# Mutations of an antibody Fv against a small CPxCG-related zinc finger protein from Halobacteriales

Target sequence: MDCATCGGDTLLVSAPDLGAYLPGEPETVSVCRSCLSVAPAETEPTDDRTAVAALSTGLPDDPDTALALALFVTLCESLALYRSEIEVLVERIERAGVDPLSALDYLQEDPALDLALDVERRRHQLVQLLD

Starting Fv, numbered sequentially along each chain: VH: QVQLQQSGADLVRPGASVKLSCTASGFTSTVNPEHWVKQRPEQGLEWIGRIFIQEGDAKYAPKFQDKATLTADTSSNTAYLQLSSLTSEDTAVYYCGRIDDDDSWGQGTTLTVSS VL: DIVMTQSQKLMSTSVGDRVSITCKASQIIKNNLAWYQQKPGQSPKPLIYLASFRHTGVPDRFTGSGSGTDFTLTINNVQSDDLADYFCLQQNMKPSTFGAGTKLELK

In silico complex, binder last:
């Protein structure tokens, strides 16, 4: 299944909890191997969530936290639309011992990835938003 | 950056229906909806509704619930605005847009409803 | 529906001036407010989102401020290219709603 954002290959994983933050509240999501975009999927999951954590050394080993971070990267495409979801995701990621802003910096520099997000601009905005 | 290309100007008779299109290309976010906005010269901008192309989930302003239908084609990354039972009040420019942090607006489609 | 009120429909200014365009929401919308510029025959151009963040390519002379219900777009050192219509938009609650607009023109 091709990523609707960048055309890259995707993982299809179960996400009944985190999918609630996406349009349609899907139980299955796609995660792009290249840009980390998370999107609703209507098919059954074909991949274990541990595969998400393996996409980058900048992602946490814990599959739930790795998926939460990928979703955070995705929703940062619209801070206006997803402000409350982003705040909840940040809390969740921090509770798992991960600094989301530092994680963004590592992910932007990972040569295995090609994020669509303008991390430099978004990082500045997120600091102001989350203060 | 997403680019939005809208269908061309249309001239239709009262009582007819019309289907306007908006195709996204370049960088496209699956979590940002496409919005539709009506502009009459003297009325300013009116939000019609929005649709998530990937999911097909549409929501409408109450004023437009019986006038407008939003649909999408995920394979072509295209959103459609259908307007029914056209009257002279529907004569306007119609814009599609990705609104928020990295806004992009289509060029607009002029719809003229005339006998 | 949340009503967005731009109390000034028309504002006259001179090049080099500082102008402030206001927008008031009928209920609290936090900072989920955007500003748009529109020139005749053109699509709306985004200026500000989340009340105070400039869109890419928007000059520093455009500044957004406010939260809750009262918002201001300030244009410092007005240029002739800034003469346009300005609209606010709230996205805190559906349906998203626009202000009626403020036209900025030369004296």

All structures, and every gain, loss or retention of binding, were computed rather than measured.

## Round 1: VH P33L/E55F/D102Y

VH P33 (CDR-H1) rested against target L81, VH E55 (CDR-H2) lay near the like-charged target E42, and VH D102 (CDR-H3) had no stable contact. The binder with P33L/E55F/D102Y was predicted to fall far short of the starting design, which remained the working design. The variant could not be placed reliably on the target, and no single mutation could be blamed.

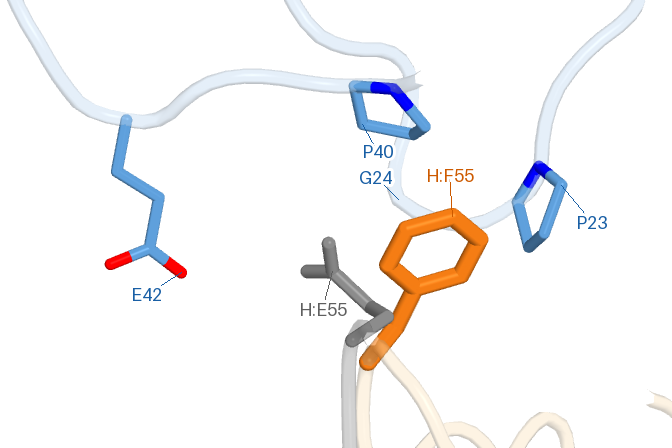
VH E55F with target P23, P40 and E42, showing the old side chain in gray, the new one in orange and target residues in blue. These views use one predicted model apiece and draw its polar contacts as dashes; the discussion ignores those that don't recur across predictions.

## Round 2: VH D101T and VL F53V/T56A

VH D101 (CDR-H3) touched target S78, hydrogen-bonded to the L79 backbone and formed a salt bridge with R122. In CDR-L2, VL F53 lay against target Q125 and Q128, while VL T56 grazed R121. With these mutations, the complex was expected to form less readily, and they were dropped.

VH T101 touched target E77 and S78 and bonded to R122 through its own backbone, but the salt bridge was gone. Neither new VL residue kept a stable contact, and framework residue VL Y49 lost its hydrogen bond to target R122. Any of these losses could have contributed.

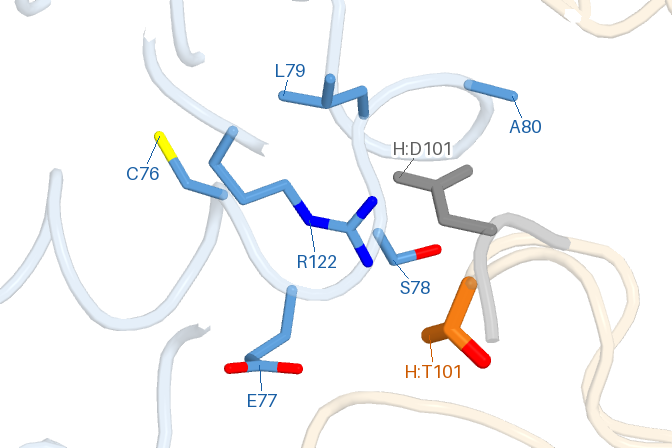
VH D101T with target E77, S78, L79 and R122.

## Round 3: VH D101R

This mutation reversed the charge of the aspartate that engaged target S78, L79 and R122. The computed call for D101R was that binding was sharply down, and D101 stayed. No reliable pose emerged. Arginine probably faced repulsion from target R122 and could not replace the carboxylate as an acceptor for the loop backbone.

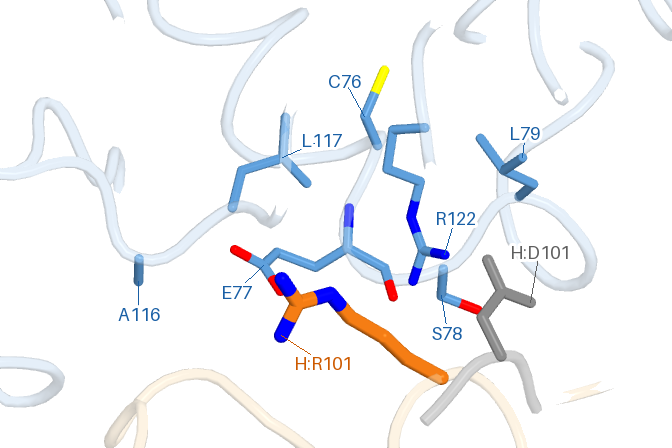
VH D101R laid onto the earlier design's pose, with target S78, L79 and R122.

## Round 4: VH F27V

VH F27 (CDR-H1) nestled against target T5 and A116. Introduced into the binder, F27V lowered the predicted affinity and was not retained. Its placement on the target was uncertain, but valine may have been too short to cover the surface reached by the ring.

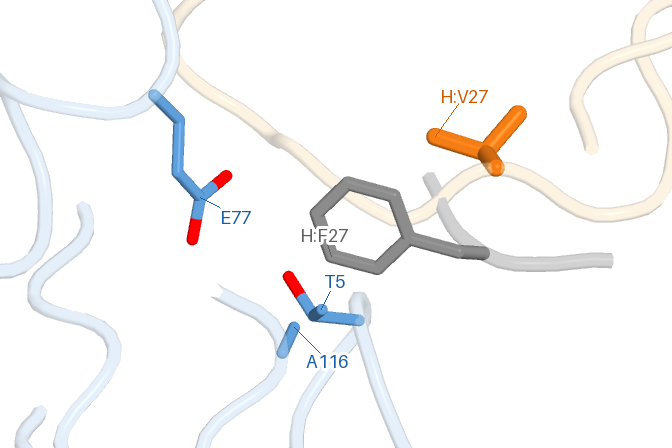
VH F27V with target T5 and A116.

## Round 5: VH E55Q

The glutamate near target E42 was exchanged for its neutral amide. The E55Q mutation boosted predicted affinity and entered the working design.

VH Q55 settled against target P40, and VL N32 gained a hydrogen bond to the target A80 backbone. VH T28 lost its backbone bond to target T5, and VH V31 lost contact with L75. Removing charge repulsion while preserving side-chain size was the likely benefit.

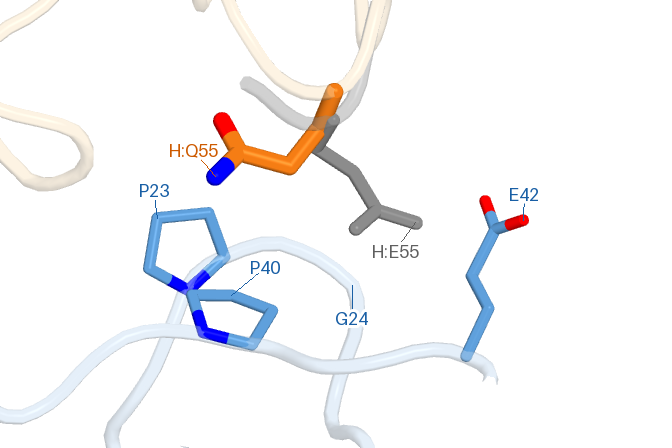
VH E55Q with target P23, P40 and E42.

## Round 6: VH Q55R

VH Q55, which touched target P40, was replaced with a longer, positive residue. Q55R was assessed as likely to bind far more loosely than the working design, so glutamine stayed. The model found no dependable arrangement of the complex. Although target E42 might have seemed an inviting partner, arginine was perhaps too large for this site.

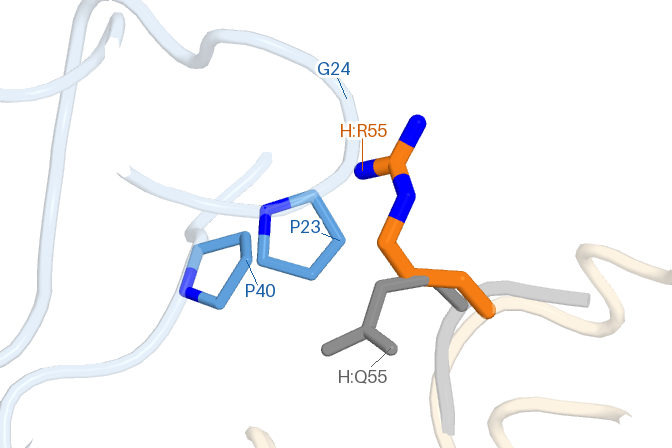
VH Q55R with target P23, G24 and P40.

## Round 7: VH F27W

In the working design, VH F27 lay along the target loop at A4, T5 and C6. The binder with F27W roughly matched the working design in predicted affinity and was not adopted.

VH W27 contacted target T5 and A116. VH T28 gained hydrogen bonds to target A4 and T5, while VL N32 lost its bond to A80. Together with the valine result, this suggested that the position needed a large side chain, with either ring sufficing.

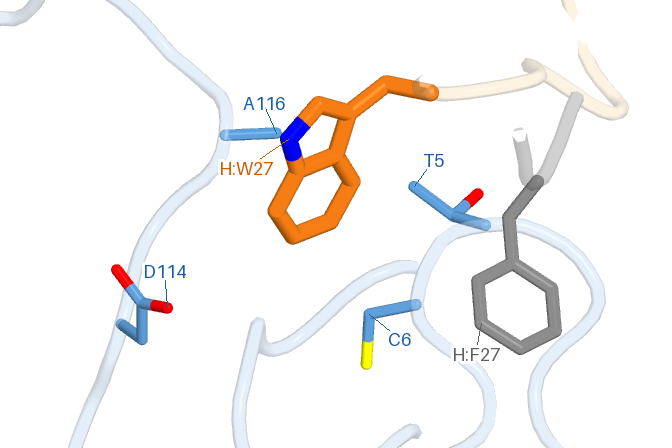
VH F27W with target T5, C6 and A116, the old binder laid onto the new pose.

## Round 8: VL F53E

VL F53 covered Q125 and Q128 on a helix near the target's C-terminus. With F53E, the complex was expected to form less readily, and phenylalanine was kept.

VL E53 touched only target Q128. New contacts of VL Y49 with target Q125 and VH F27 with A116 did not make up the difference. A flat ring probably covered these glutamines better than a carboxylate, which is costly to strip of water.

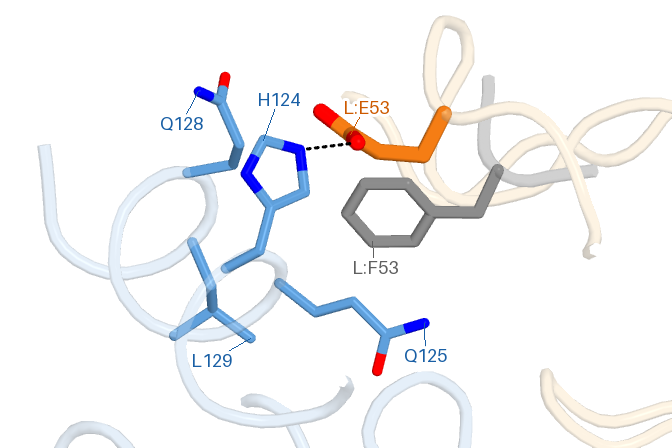
VL F53E with target Q125 and Q128.

## Round 9: VH V31N and VL N32D/M93R

VH V31 (CDR-H1) touched target T74 and Y82, bonding to the latter through its own backbone. VL N32 (CDR-L1) touched target A80 and hydrogen-bonded to its backbone, whereas VL M93 (CDR-L3) had no stable contact. The computed call for this combination was that binding was up, and all three mutations were carried forward.

VH N31 kept the Y82 interactions, touched target P23 and hydrogen-bonded to the strand backbone at V38. Neighboring VH N32 gained a hydrogen bond to target S78. Neither VL D32 nor VL R93 engaged the target steadily, and contacts of VH S29, T30 and Q55 with target E77, A39 and P40, respectively, disappeared. The new CDR-H1 hydrogen bonds offered a plausible explanation, but no mutation was tested alone.

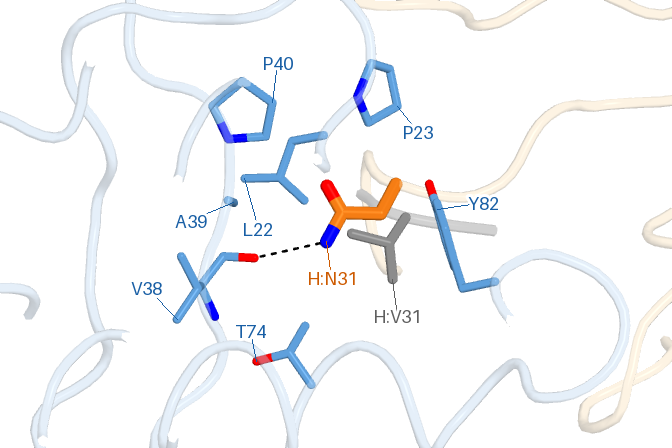
VH V31N with target P23, V38, T74 and Y82.

## Round 10: VH D102R

VH D102 still had no steady partner on the target. Introduced into the binder, D102R improved the predicted affinity and joined the working design.

VH R102 formed a salt bridge with target E77, although VH D101 no longer nestled against target R122. The long, positive side chain probably helped by reaching an acid that aspartate could not pair with.

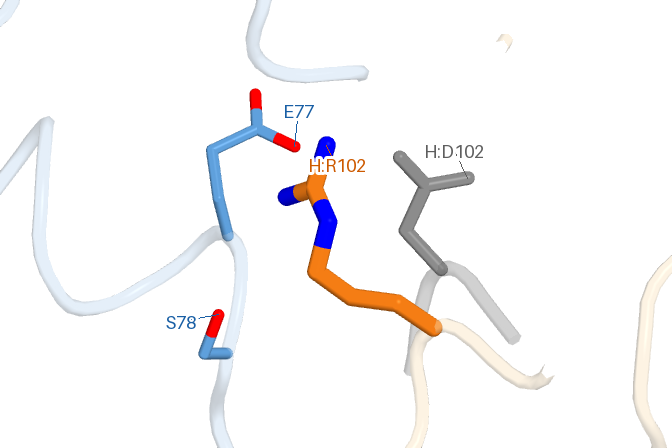
VH D102R with target E77 and S78.

## Round 11: VH N32A

VH N32 (CDR-H1) hydrogen-bonded to target S78. The N32A mutation compromised predicted affinity and was discarded. Alanine only brushed target L81, while VH N31 gained contacts with target L22 and P23. Loss of the amide's bond to S78 was the likely cause.

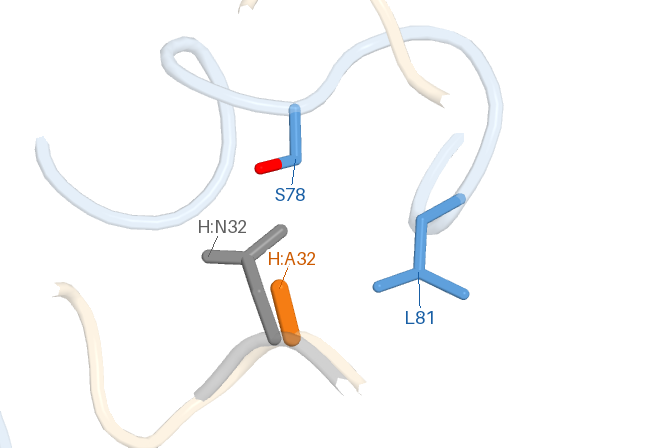
VH N32A with target S78 and L81.

## Round 12: VH T28S/S29D/F52L

In CDR-H1, VH T28 shared a backbone-to-backbone hydrogen bond with target A4, and VH S29 grazed T5. VH F52 (CDR-H2) rested against target P23. The variant was assessed as likely to bind far more loosely than the working design and was rejected. With no trustworthy pose, the loss could not be traced to a particular mutation.

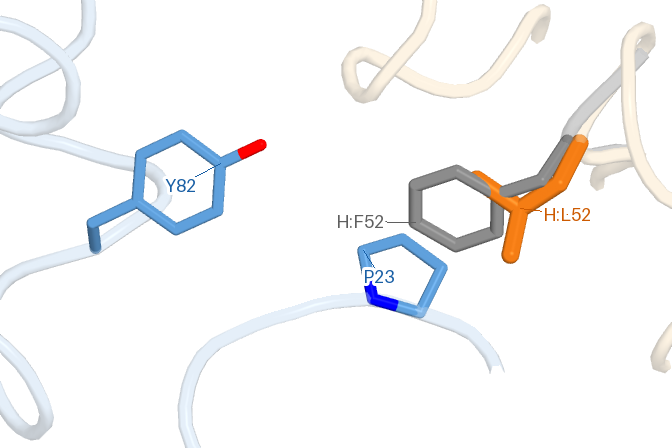
VH F52L with target P23 and Y82.

## Round 13: VH T30S/A58T and VL N31K

VH T30 (CDR-H1) lightly touched target A4, A39 and P40, VH A58 (CDR-H2) had no stable contact, and VL N31 (CDR-L1) hydrogen-bonded to target R83. The binder with these mutations was predicted to perform about as well as the working design, which was left unchanged.

VH S30 brushed target P23, A39 and P40, while VH T58 and VL K31 had no steady partners. VL D32 formed a salt bridge with target R83, but VL K30 also approached that like-charged residue. The gains and losses may have canceled.

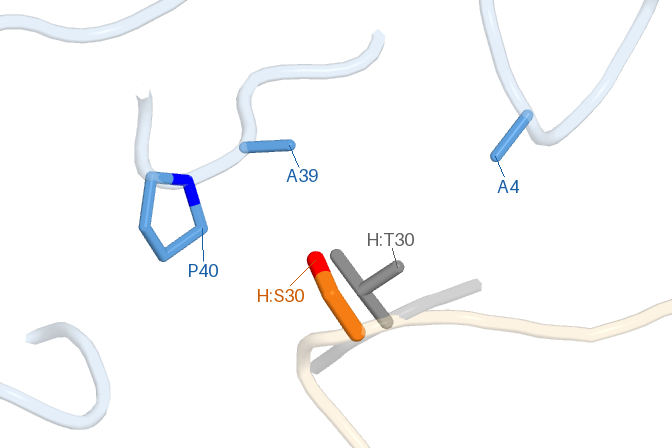
VH T30S with target A4, A39 and P40.

## Round 14: VL T56D

VL T56 made only glancing contact with target R121. With T56D, the complex was expected to form about as readily, and threonine stayed. VL D56 formed a salt bridge with R121, so the contacts alone did not explain the result. An ion pair at the interface edge may barely repay the cost of displacing water.

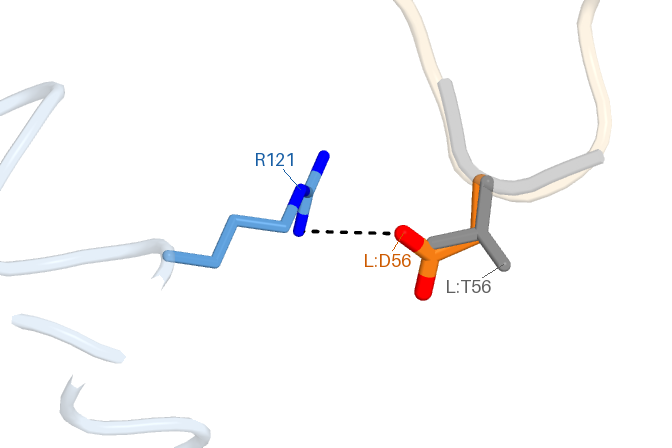
VL T56D with target R121.

## Round 15: VH F52L

VH F52, which rested against target P23, was now mutated alone. The computed call for F52L was that binding was sharply down, and phenylalanine was retained. No reliable pose was obtained. Aromatic rings stack favorably against proline, an interaction that leucine probably could not replace. This mutation could by itself have accounted for the round 12 result.

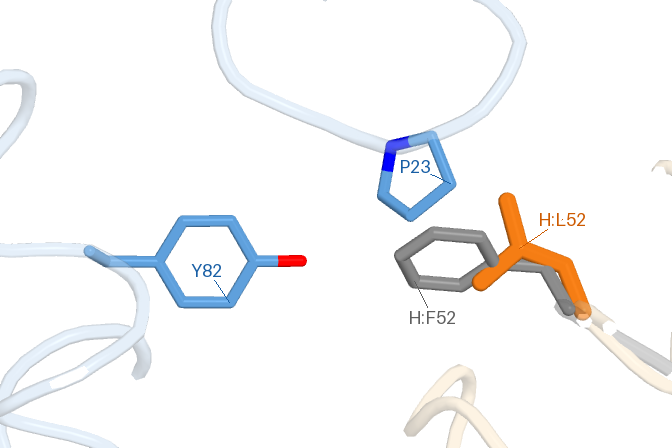
VH F52L laid onto the earlier design's pose, with target P23 and Y82.

## Final design and target preferences

The best design, reached in round 10, carried VH V31N/E55Q/D102R and VL N32D/M93R. It had a confidently modelled interface and was predicted to bind far better than the starting design.

Final Fv: VH: QVQLQQSGADLVRPGASVKLSCTASGFTSTNNPEHWVKQRPEQGLEWIGRIFIQQGDAKYAPKFQDKATLTADTSSNTAYLQLSSLTSEDTAVYYCGRIDDRDSWGQGTTLTVSS VL: DIVMTQSQKLMSTSVGDRVSITCKASQIIKNDLAWYQQKPGQSPKPLIYLASFRHTGVPDRFTGSGSGTDFTLTINNVQSDDLADYFCLQQNRKPSTFGAGTKLELK

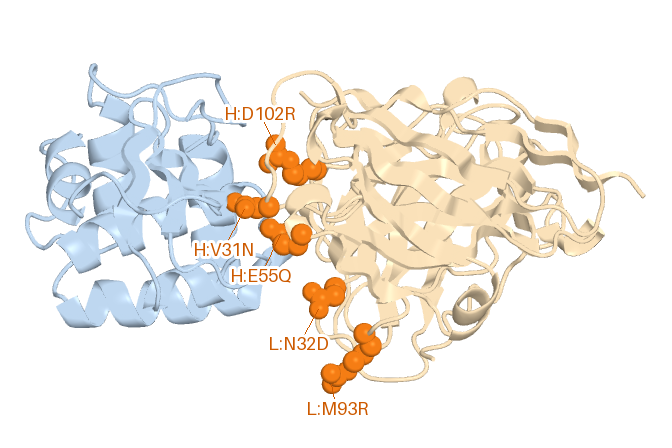
The whole final complex, with the target in pale blue, the binder in pale orange and side chains differing from the start as orange spheres.

The predictions favored aromatic rings at VH 27 against target T5 and C6, VH 52 against P23, and VL 53 against Q125 and Q128. Around target E77 to A80, they favored specific polar partners: VH R102 for E77, VH N32 for S78, and VH D101 for the L79 and A80 backbone. VH 55 did best with neutral glutamine, which finally lay against target P23.

VH N31, introduced only in combination, bonded to target V38 and Y82. VL Y49 held target R121, R122 and Q125, VL N31 bonded to R83, and VL L50 and VH D100 covered L79 to L81, although the needs of these positions were not tested individually.

The predictions argued against aliphatic replacements at VH 27 and 52, glutamate at VL 53, alanine at VH 32, and arginine at VH 55 or 101. Added charge was favored at VH 102, whereas a new salt bridge from VL 56 brought no clear predicted gain.